# Designing a minibinder for amidophosphoribosyltransferase

The target is bacterial amidophosphoribosyltransferase, an enzyme of purine biosynthesis. Its site combines a largely hydrophobic beta strand with neighboring helices and loops.

Target sequence: MPTIQSKRNLIAKMKLLPVHELIDGKSLLLIDDSIVRGTQLGETTEFLYQSGAKEVHIRPACPPILYGCKYLNFSRSSSEMDLIARRVIEKLEGGPVTDEVLKEYADPESEKYEQMLEEICRQLNFTSLRYNRLDDMIESTGLPAEKLCTYCWNGKE

Starting binder, 65 residues: MKEFILLLISSDGKILAYRTVYINDDEDDPEMVVEARELVEEYAKKRNISPYELFASIFGIRLKR

Computed backbone of the complex, before any changes:
Amino acid sequence: MPTIQSKRNLIAKMKLLPVHELIDGKSLLLIDDSIVRGTQLGETTEFLYQSGAKEVHIRPACPPILYGCKYLNFSRSSSEMDLIARRVIEKLEGGPVTDEVLKEYADPESEKYEQMLEEICRQLNFTSLRYNRLDDMIESTGLPAEKLCTYCWNGKE
Amino acid sequence: MKEFILLLISSDGKILAYRTVYINDDEDDPEMVVEARELVEEYAKKRNISPYELFASIFGIRLKR
């Protein structure tokens, strides 16, 4: 059974989206809260293509999630291998990685950062993928940076 | 310039707001940042919540303990 049941579950998750007229033939820019495991956004992206979207560009509101959250109130899927970025990094490196390597992937100016984004984009079938920069995200909150937890993104306490 | 539909998406996959924008087909176009910020602020204003509360609930930013 039921491809029908799977489709109904996806549609229920996207109650405000099913207006085919809005997205048919359009290039979409999605501002998403984060790509933690990637499965939900991958499903949303596939639904949007099936609904007629020409392009789906993903612009997460935070940087890639590289570390499990120590405080747990936000990131309840805390296994590091549940993180799409961690799975991709281990694939690109051919195995487990050191903290020094993770810091390279956390650096948006590095070639490794770009390689990570390209592979995530390919695996989830996005038209393009660009993450918000940490400094820009912090500025958007209107709060001083020292009051905000950034561990999930850069490993710093 | 190219037409895009800018969508603000919650963690559970709901479209919270949208806007039609016309910007260059450039992944790093600064107008994208401006339009995205305006959409988020407009949404927070309609919900009568602070931008921090919106970012915390939608984008996962947390205060240090």
């Amino acid at each position: 059974m039921p491809t029908i049941q799977s489709k109904r579950n996806l549609i229920a998750k996207m109650k405000l989206l099913p207006v085919h007229e809005l997205i048919d033939g359009k290039s979409l820019l999605l501002i998403d809260d984060s790509i933690v495991r990637g499965t939900q956004l991958g499903e949303t992206t596939e639904f949007l293509y099936q609904s007629g979207a020409k392009e789906v560009h993903i612009r997460p509101a935070c940087p890639p999630i590289l570390y499990g959250c120590k405080y747990l109130n936000f990131s309840r899927s805390s296994s590091e291998m549940d993180l799409i970025a961690r799975r991709v990094i281990e694939k690109l490196e051919g195995g487990p990685v050191t903290d020094e390597v993770l810091k390279e992937y956390a650096d948006p100016e590095s070639e490794k950062y770009e390689q990570m984004l390209e592979e995530i984009c390919r695996q989830l079938n996005f038209t393009s993928l660009r993450y918000n920069r940490l400094d820009d995200m912090i500025e958007s909150t209107g709060l001083p940076a020292e009051k905000l937890c950034t561990y999930c993104w850069n490993g710093k306490e | 310039m190219k037409e895009f539909i800018l969508l603000l998406i919650s963690s559970d996959g709901k479209i919270l707001a949208y806007r039609t924008v016309y910007i260059n087909d450039d992944e790093d176009d600064p107008e994208m940042v401006v339009e995205a910020r305006e959409l988020v602020e407009e949404y927070a204003k309609k919900r009568n919540i602070s931008p921090y509360e919106l970012f915390a609930s939608i984008f996962g930013i947390r205060l240090k303990r």

Nothing here is measured in a laboratory: all structures and outcomes are computed. Each candidate mutates the current lead, initially the starting binder, and is compared with it. Residues belong to the binder unless marked as the target's.

## 1. S10Y+E27S+R62M

Q: S10 grazes target D32 and D33, E27 forms a salt bridge with target R130, and R62's backbone bonds to target C149. What do these loop mutations do?

A: Predicted affinity is lower. M62 keeps the backbone bond and adds target Y71 and L72, but Y10 and S27 have no steady partners, and D28 also loses target R130. No single cause is isolated.

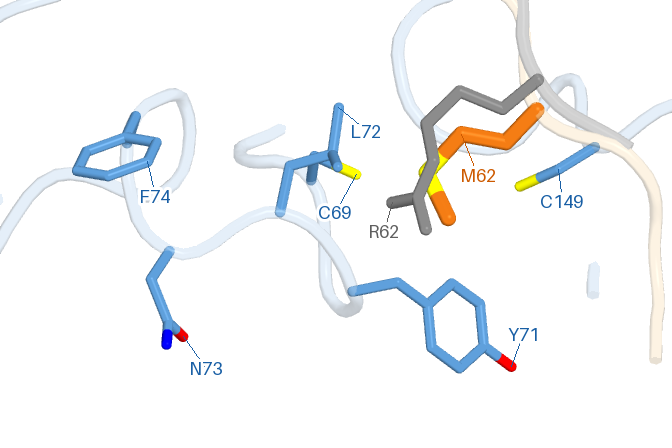
R62M near target Y71, L72 and C149, with the old side chain gray, the new one orange and target residues blue. Each close-up shows one of several predicted models, with close polar atoms joined by dashes; the text follows the consensus of the predictions, so the two can differ.

## 2. I5W+K14E+I15N

Q: Strand residue I5 rests against target L22, K26 and L28, while loop residues K14 and I15 make little contact. How does this candidate fare?

A: The modelled interaction gets weaker. W5 keeps its backbone pairing but loses target K26. Tryptophan may fit poorly here, though the loop mutations could contribute.

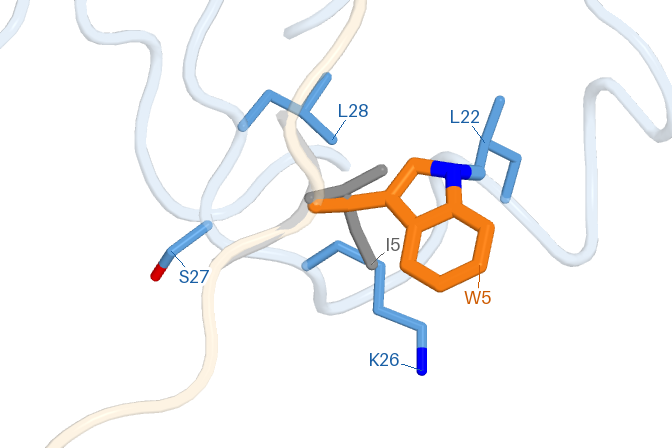
I5W beside target L22, K26 and L28.

## 3. F4H+D12E+L63Q

Q: Strand residue F4 lies on target S27, L29 and H57. In the loops, D12 hydrogen-bonds to target Q40 and L63 touches target K147. What happens?

A: The candidate is less likely to bind, by the model. H4 loses target H57, E12 loses its bond, and Q63 shifts to target L143. The smaller, more polar histidine may cover the strand less well.

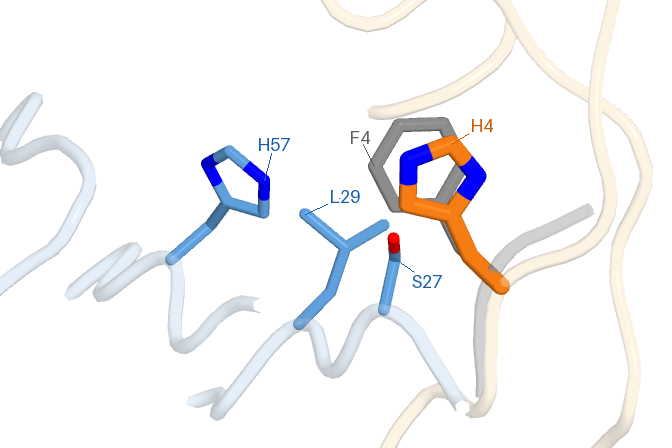
F4H with target S27, L29 and H57.

## 4. L6V+E27N

Q: Strand residue L6 contacts target L29 and I31, and E27 pairs with target R130. What if one shrinks and the other loses its charge?

A: Predicted affinity is about the same, and the current lead stays. V6 keeps both partners, while N27 only brushes target R59. The E27 salt bridge appears dispensable.

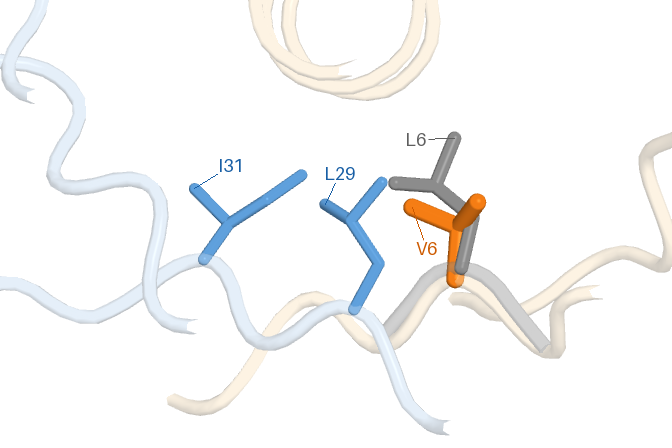
L6V against target L29 and I31.

## 5. F59Y+G60Y

Q: F59, in the second helix, meets target D32, D33 and A61; G60 has no steady partner. What do two tyrosines bring?

A: Binding is far less likely, by the model. No reliable bound arrangement emerges, so contacts cannot explain why. The added hydroxyl or the loss of a flexible loop glycine may be responsible.

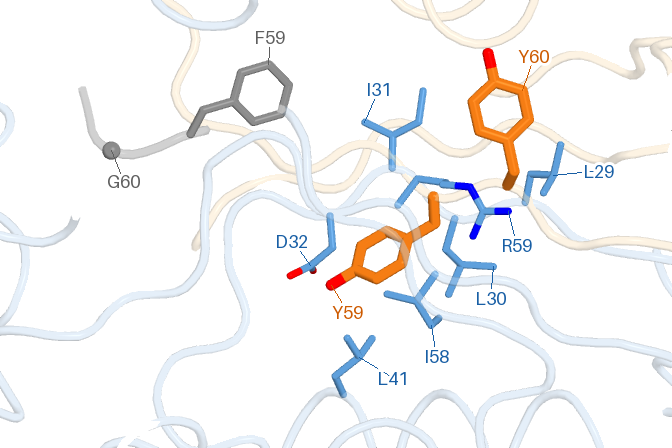
F59Y+G60Y laid onto the current lead's pose, near target I31, D32 and L41.

## 6. E27H+F59W

Q: E27 touches target S128 and R130, and F59 target D32, D33 and A61. How do histidine and tryptophan compare?

A: The modelled interaction hardly changes, and neither is kept. H27 reaches target H57, S128 and R59; W59 retains target D33 and A61. Position 59 apparently has room for a larger ring.

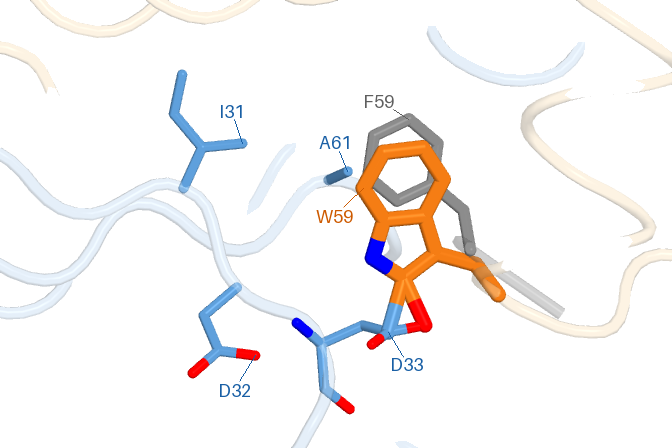
F59W near target D32, D33 and A61.

## 7. L8Q+S11Y+D28Q

Q: Strand residue L8 sits on target I31. In the loops, S11 hydrogen-bonds to target D33 and D28 pairs with target R130. What follows their replacement?

A: Predicted affinity is much lower, and the binder cannot be placed with confidence. Polar glutamine beside hydrophobic target I31 is one plausible cause, but the mutations are not separated.

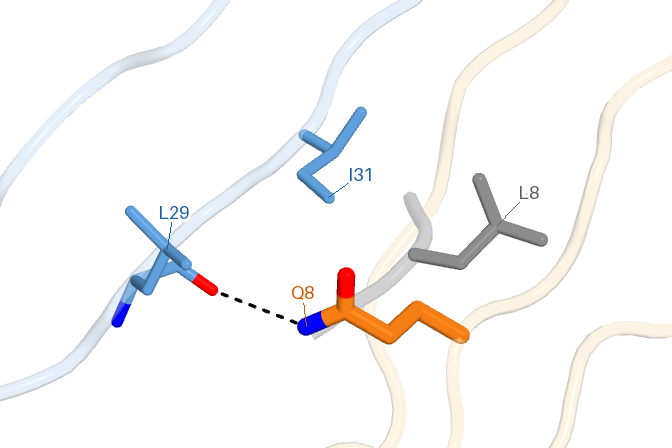
L8Q beside target L29 and I31.

## 8. G13K+V33F+I58N

Q: Loop residue G13 grazes target Q40. In the helices, V33 lacks a steady partner and I58 skims target D33. What is the effect?

A: Predicted affinity is higher, making this the current lead. K13 forms salt bridges with target D32 and D33, while F33 nestles against target R59, R130, Y131 and N132. N58 stays peripheral. Both charge pairing and added aromatic surface may help.

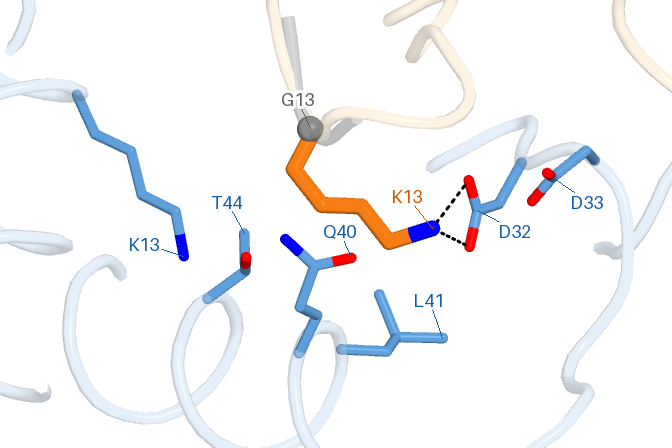
G13K among target D32, D33 and Q40.

## 9. K14E+F55Y

Q: K14 has no steady contact, and F55, in the second helix, lies against target M137, S140 and T141. What do a reversed charge and an added hydroxyl do?

A: The modelled interaction gets stronger, and both mutations carry forward. Y55 keeps the same partners, E14 lightly touches target K15, and R37 now meets target E139. Better charge matching may contribute, though these contacts leave the cause unclear.

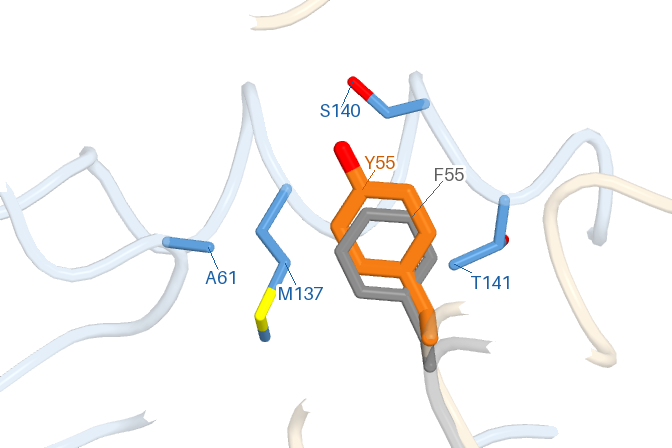
F55Y with target M137, S140 and T141.

## 10. L7I+E27K+Y52A

Q: Strand residue L7 touches target L28 and L30, E27 pairs with target R130, and helix residue Y52 covers target T141, L143 and L148. What results?

A: Predicted affinity holds roughly level, so the current lead remains. I7 loses target L30, A52 loses target L148, and K27 sits near the like-charged target R130. These positions seem forgiving.

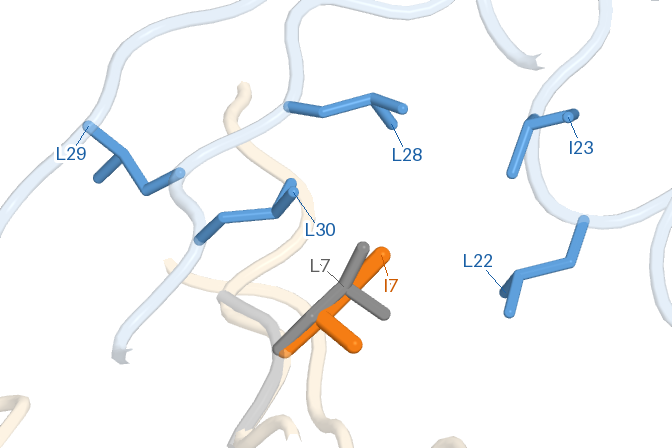
L7I near target L28 and L30.

## 11. I5T+Y18M+K64Y

Q: I5 and second-strand residue Y18 share target L22, while K64, in the tail, lies along target E146, K147 and L148. How does this combination do?

A: It is less likely to bind, by the model. M18 keeps target L22, but T5 loses target L22 and K26. Y64 trades target E146 for target C149 and E157. Reduced hydrophobic packing or the missing lysine charge could be the cost.

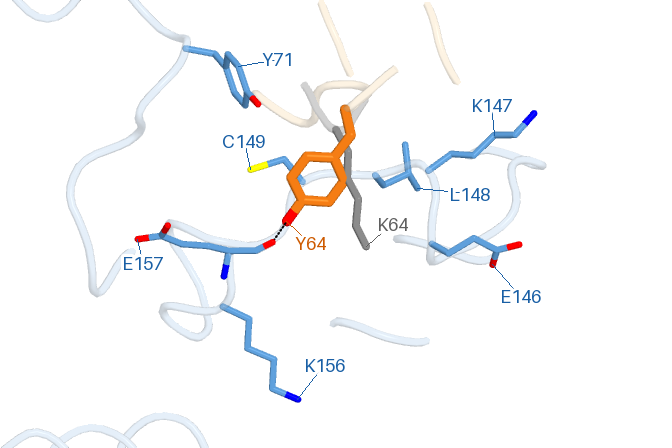
K64Y alongside target E146, K147, C149 and E157.

## 12. L6D+Y18S

Q: L6 rests on target L29 and I31, and Y18 on target L22. What if both become small and polar?

A: The modelled interaction gets much weaker. D6 and S18 scarcely reach those partners. Since valine is tolerated at position 6, burying a charge there is a likely penalty, perhaps compounded by lost packing at 18.

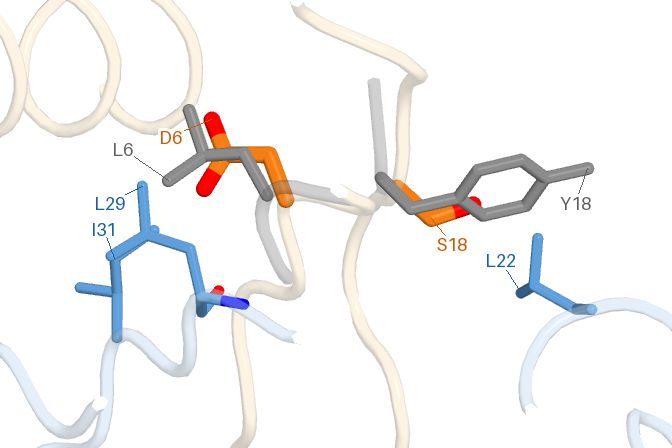
L6D+Y18S with target L22, L29 and I31.

## 13. L7I+I9L

Q: Along the strand, L7 contacts target L28 and L30, and I9 target L30 and D32. Does exchanging these isomers matter?

A: Binding is about as likely, by the model, and the exchange is not kept. Packing partners and backbone bonds persist, suggesting that either hydrophobic shape fits.

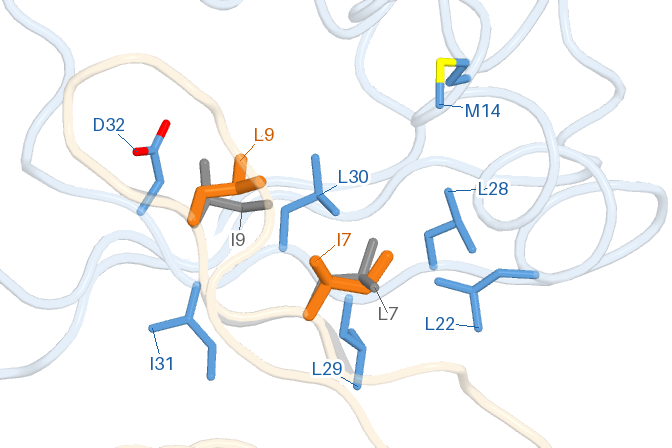
L7I+I9L along target L28, L30 and D32.

## 14. K2D+K64M

Q: Strand residue K2 forms a salt bridge with target E55, and K64 hydrogen-bonds to the backbone of target E146. What happens when both lysines change?

A: Predicted affinity is far lower. D2 has no steady partner; M64 loses target E146 but keeps its backbone bond to target K147. Removing positive charges near two target glutamates is a plausible reason.

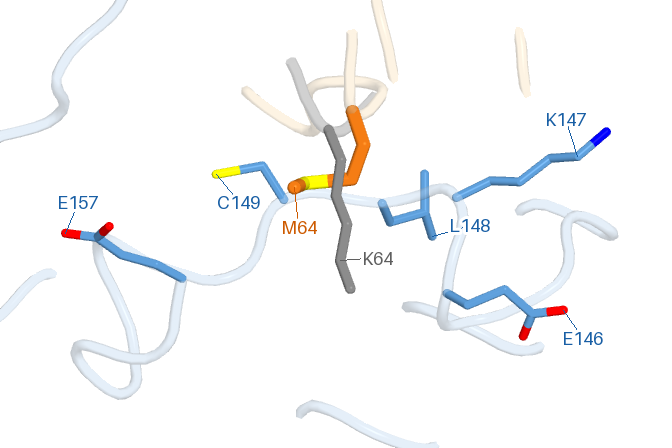
K64M near target E146, K147 and L148.

## 15. S11K+M32V

Q: S11 now only skims target D33 and Q40, while M32, in the first helix, touches target L29 and R59. How do lysine and valine fare?

A: This candidate is more likely to bind, by the model, and becomes the current lead. Both positions keep their partners, which explains little. Elsewhere, I9 gains packing with target I31 and I15 with target L17, perhaps through a subtle shift in fit.

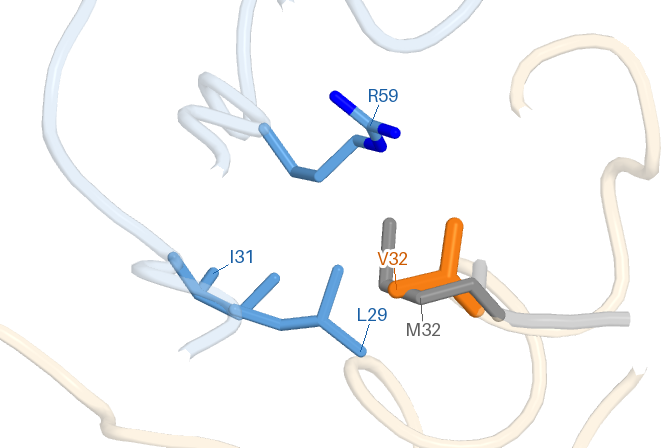
M32V beside target L29 and R59.

## 16. I9L+R37L

Q: I9 contacts target L30, I31 and D32. R37, in the first helix, touches target S140 and forms a salt bridge with target E139. What do two leucines do?

A: The modelled interaction gets far weaker. L37 loses steady contact, L9's side chain keeps only target L30, and Y52 loses target T141. Because I9L is tolerated in candidate 13, R37L is the likelier cause.

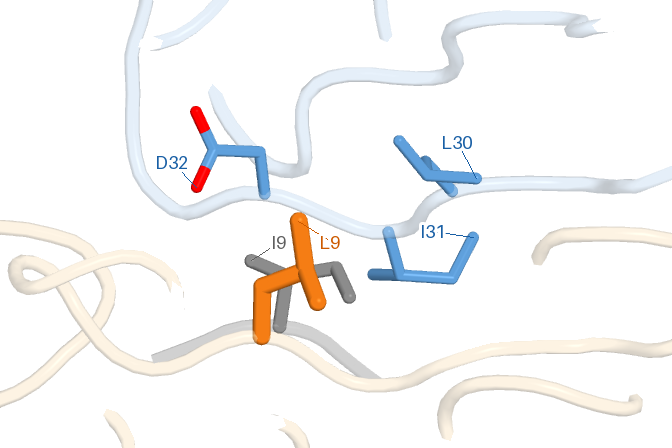
I9L with target L30, I31 and D32.

## 17. D12N+R37L

Q: D12 now lacks a steady partner, and R37 meets target E139 and S140. What is the outcome with I9 left in place?

A: Predicted affinity is again much lower. N12 makes no steady contact; L37 touches target S140 but cannot form the salt bridge. Both R37L candidates also lose Y52's backbone bond to target T141, suggesting that arginine anchors this region.

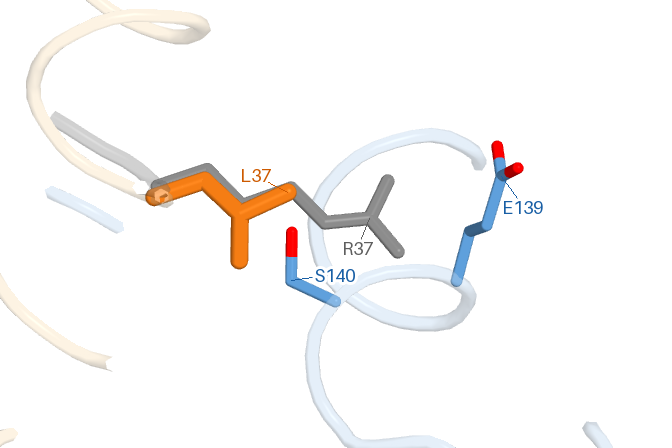
R37L next to target E139 and S140.

## What the predictions favor

Candidate 15 is the overall best, with far higher predicted affinity than the start. It carries S11K+G13K+K14E+M32V+V33F+F55Y+I58N.

Final sequence: MKEFILLLISKDKEILAYRTVYINDDEDDPEVFVEARELVEEYAKKRNISPYELYASNFGIRLKR

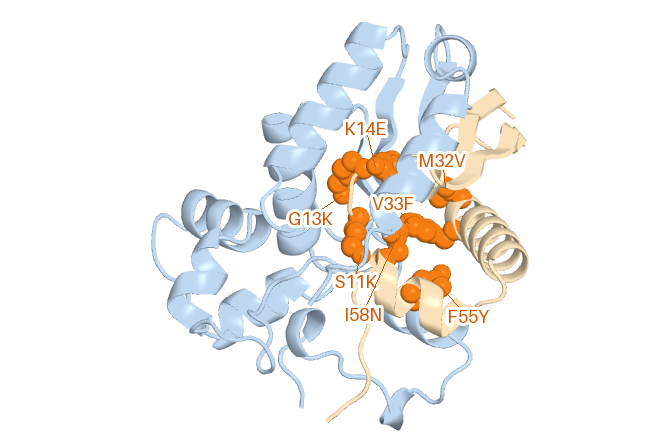
The final complex, with the target pale blue, the binder pale orange and side chains changed from the start as orange spheres.

The predictions favor a hydrophobic strand at positions 4 to 9, backbone-paired with target S27, L29 and I31 and flanked by Y18. Similar aliphatic side chains appear acceptable at 6, 7 and 9. Aromatic rings at 33, 55 and 59 extend the packing, while I61 and the tail's backbone hold the loop around target L148.

Positive side chains are favored opposite acidic ones: K2 at target E55, K13 at target D32 and D33, K64 near target E146 and, best supported, R37 at target E139. Position 27 seems permissive.

The predictions discourage polar replacements in the hydrophobic strand, tryptophan at 5, paired tyrosines at 59 and 60, and removing the charges at 2, 37 and 64. Because every candidate combines mutations, each individual preference remains an inference.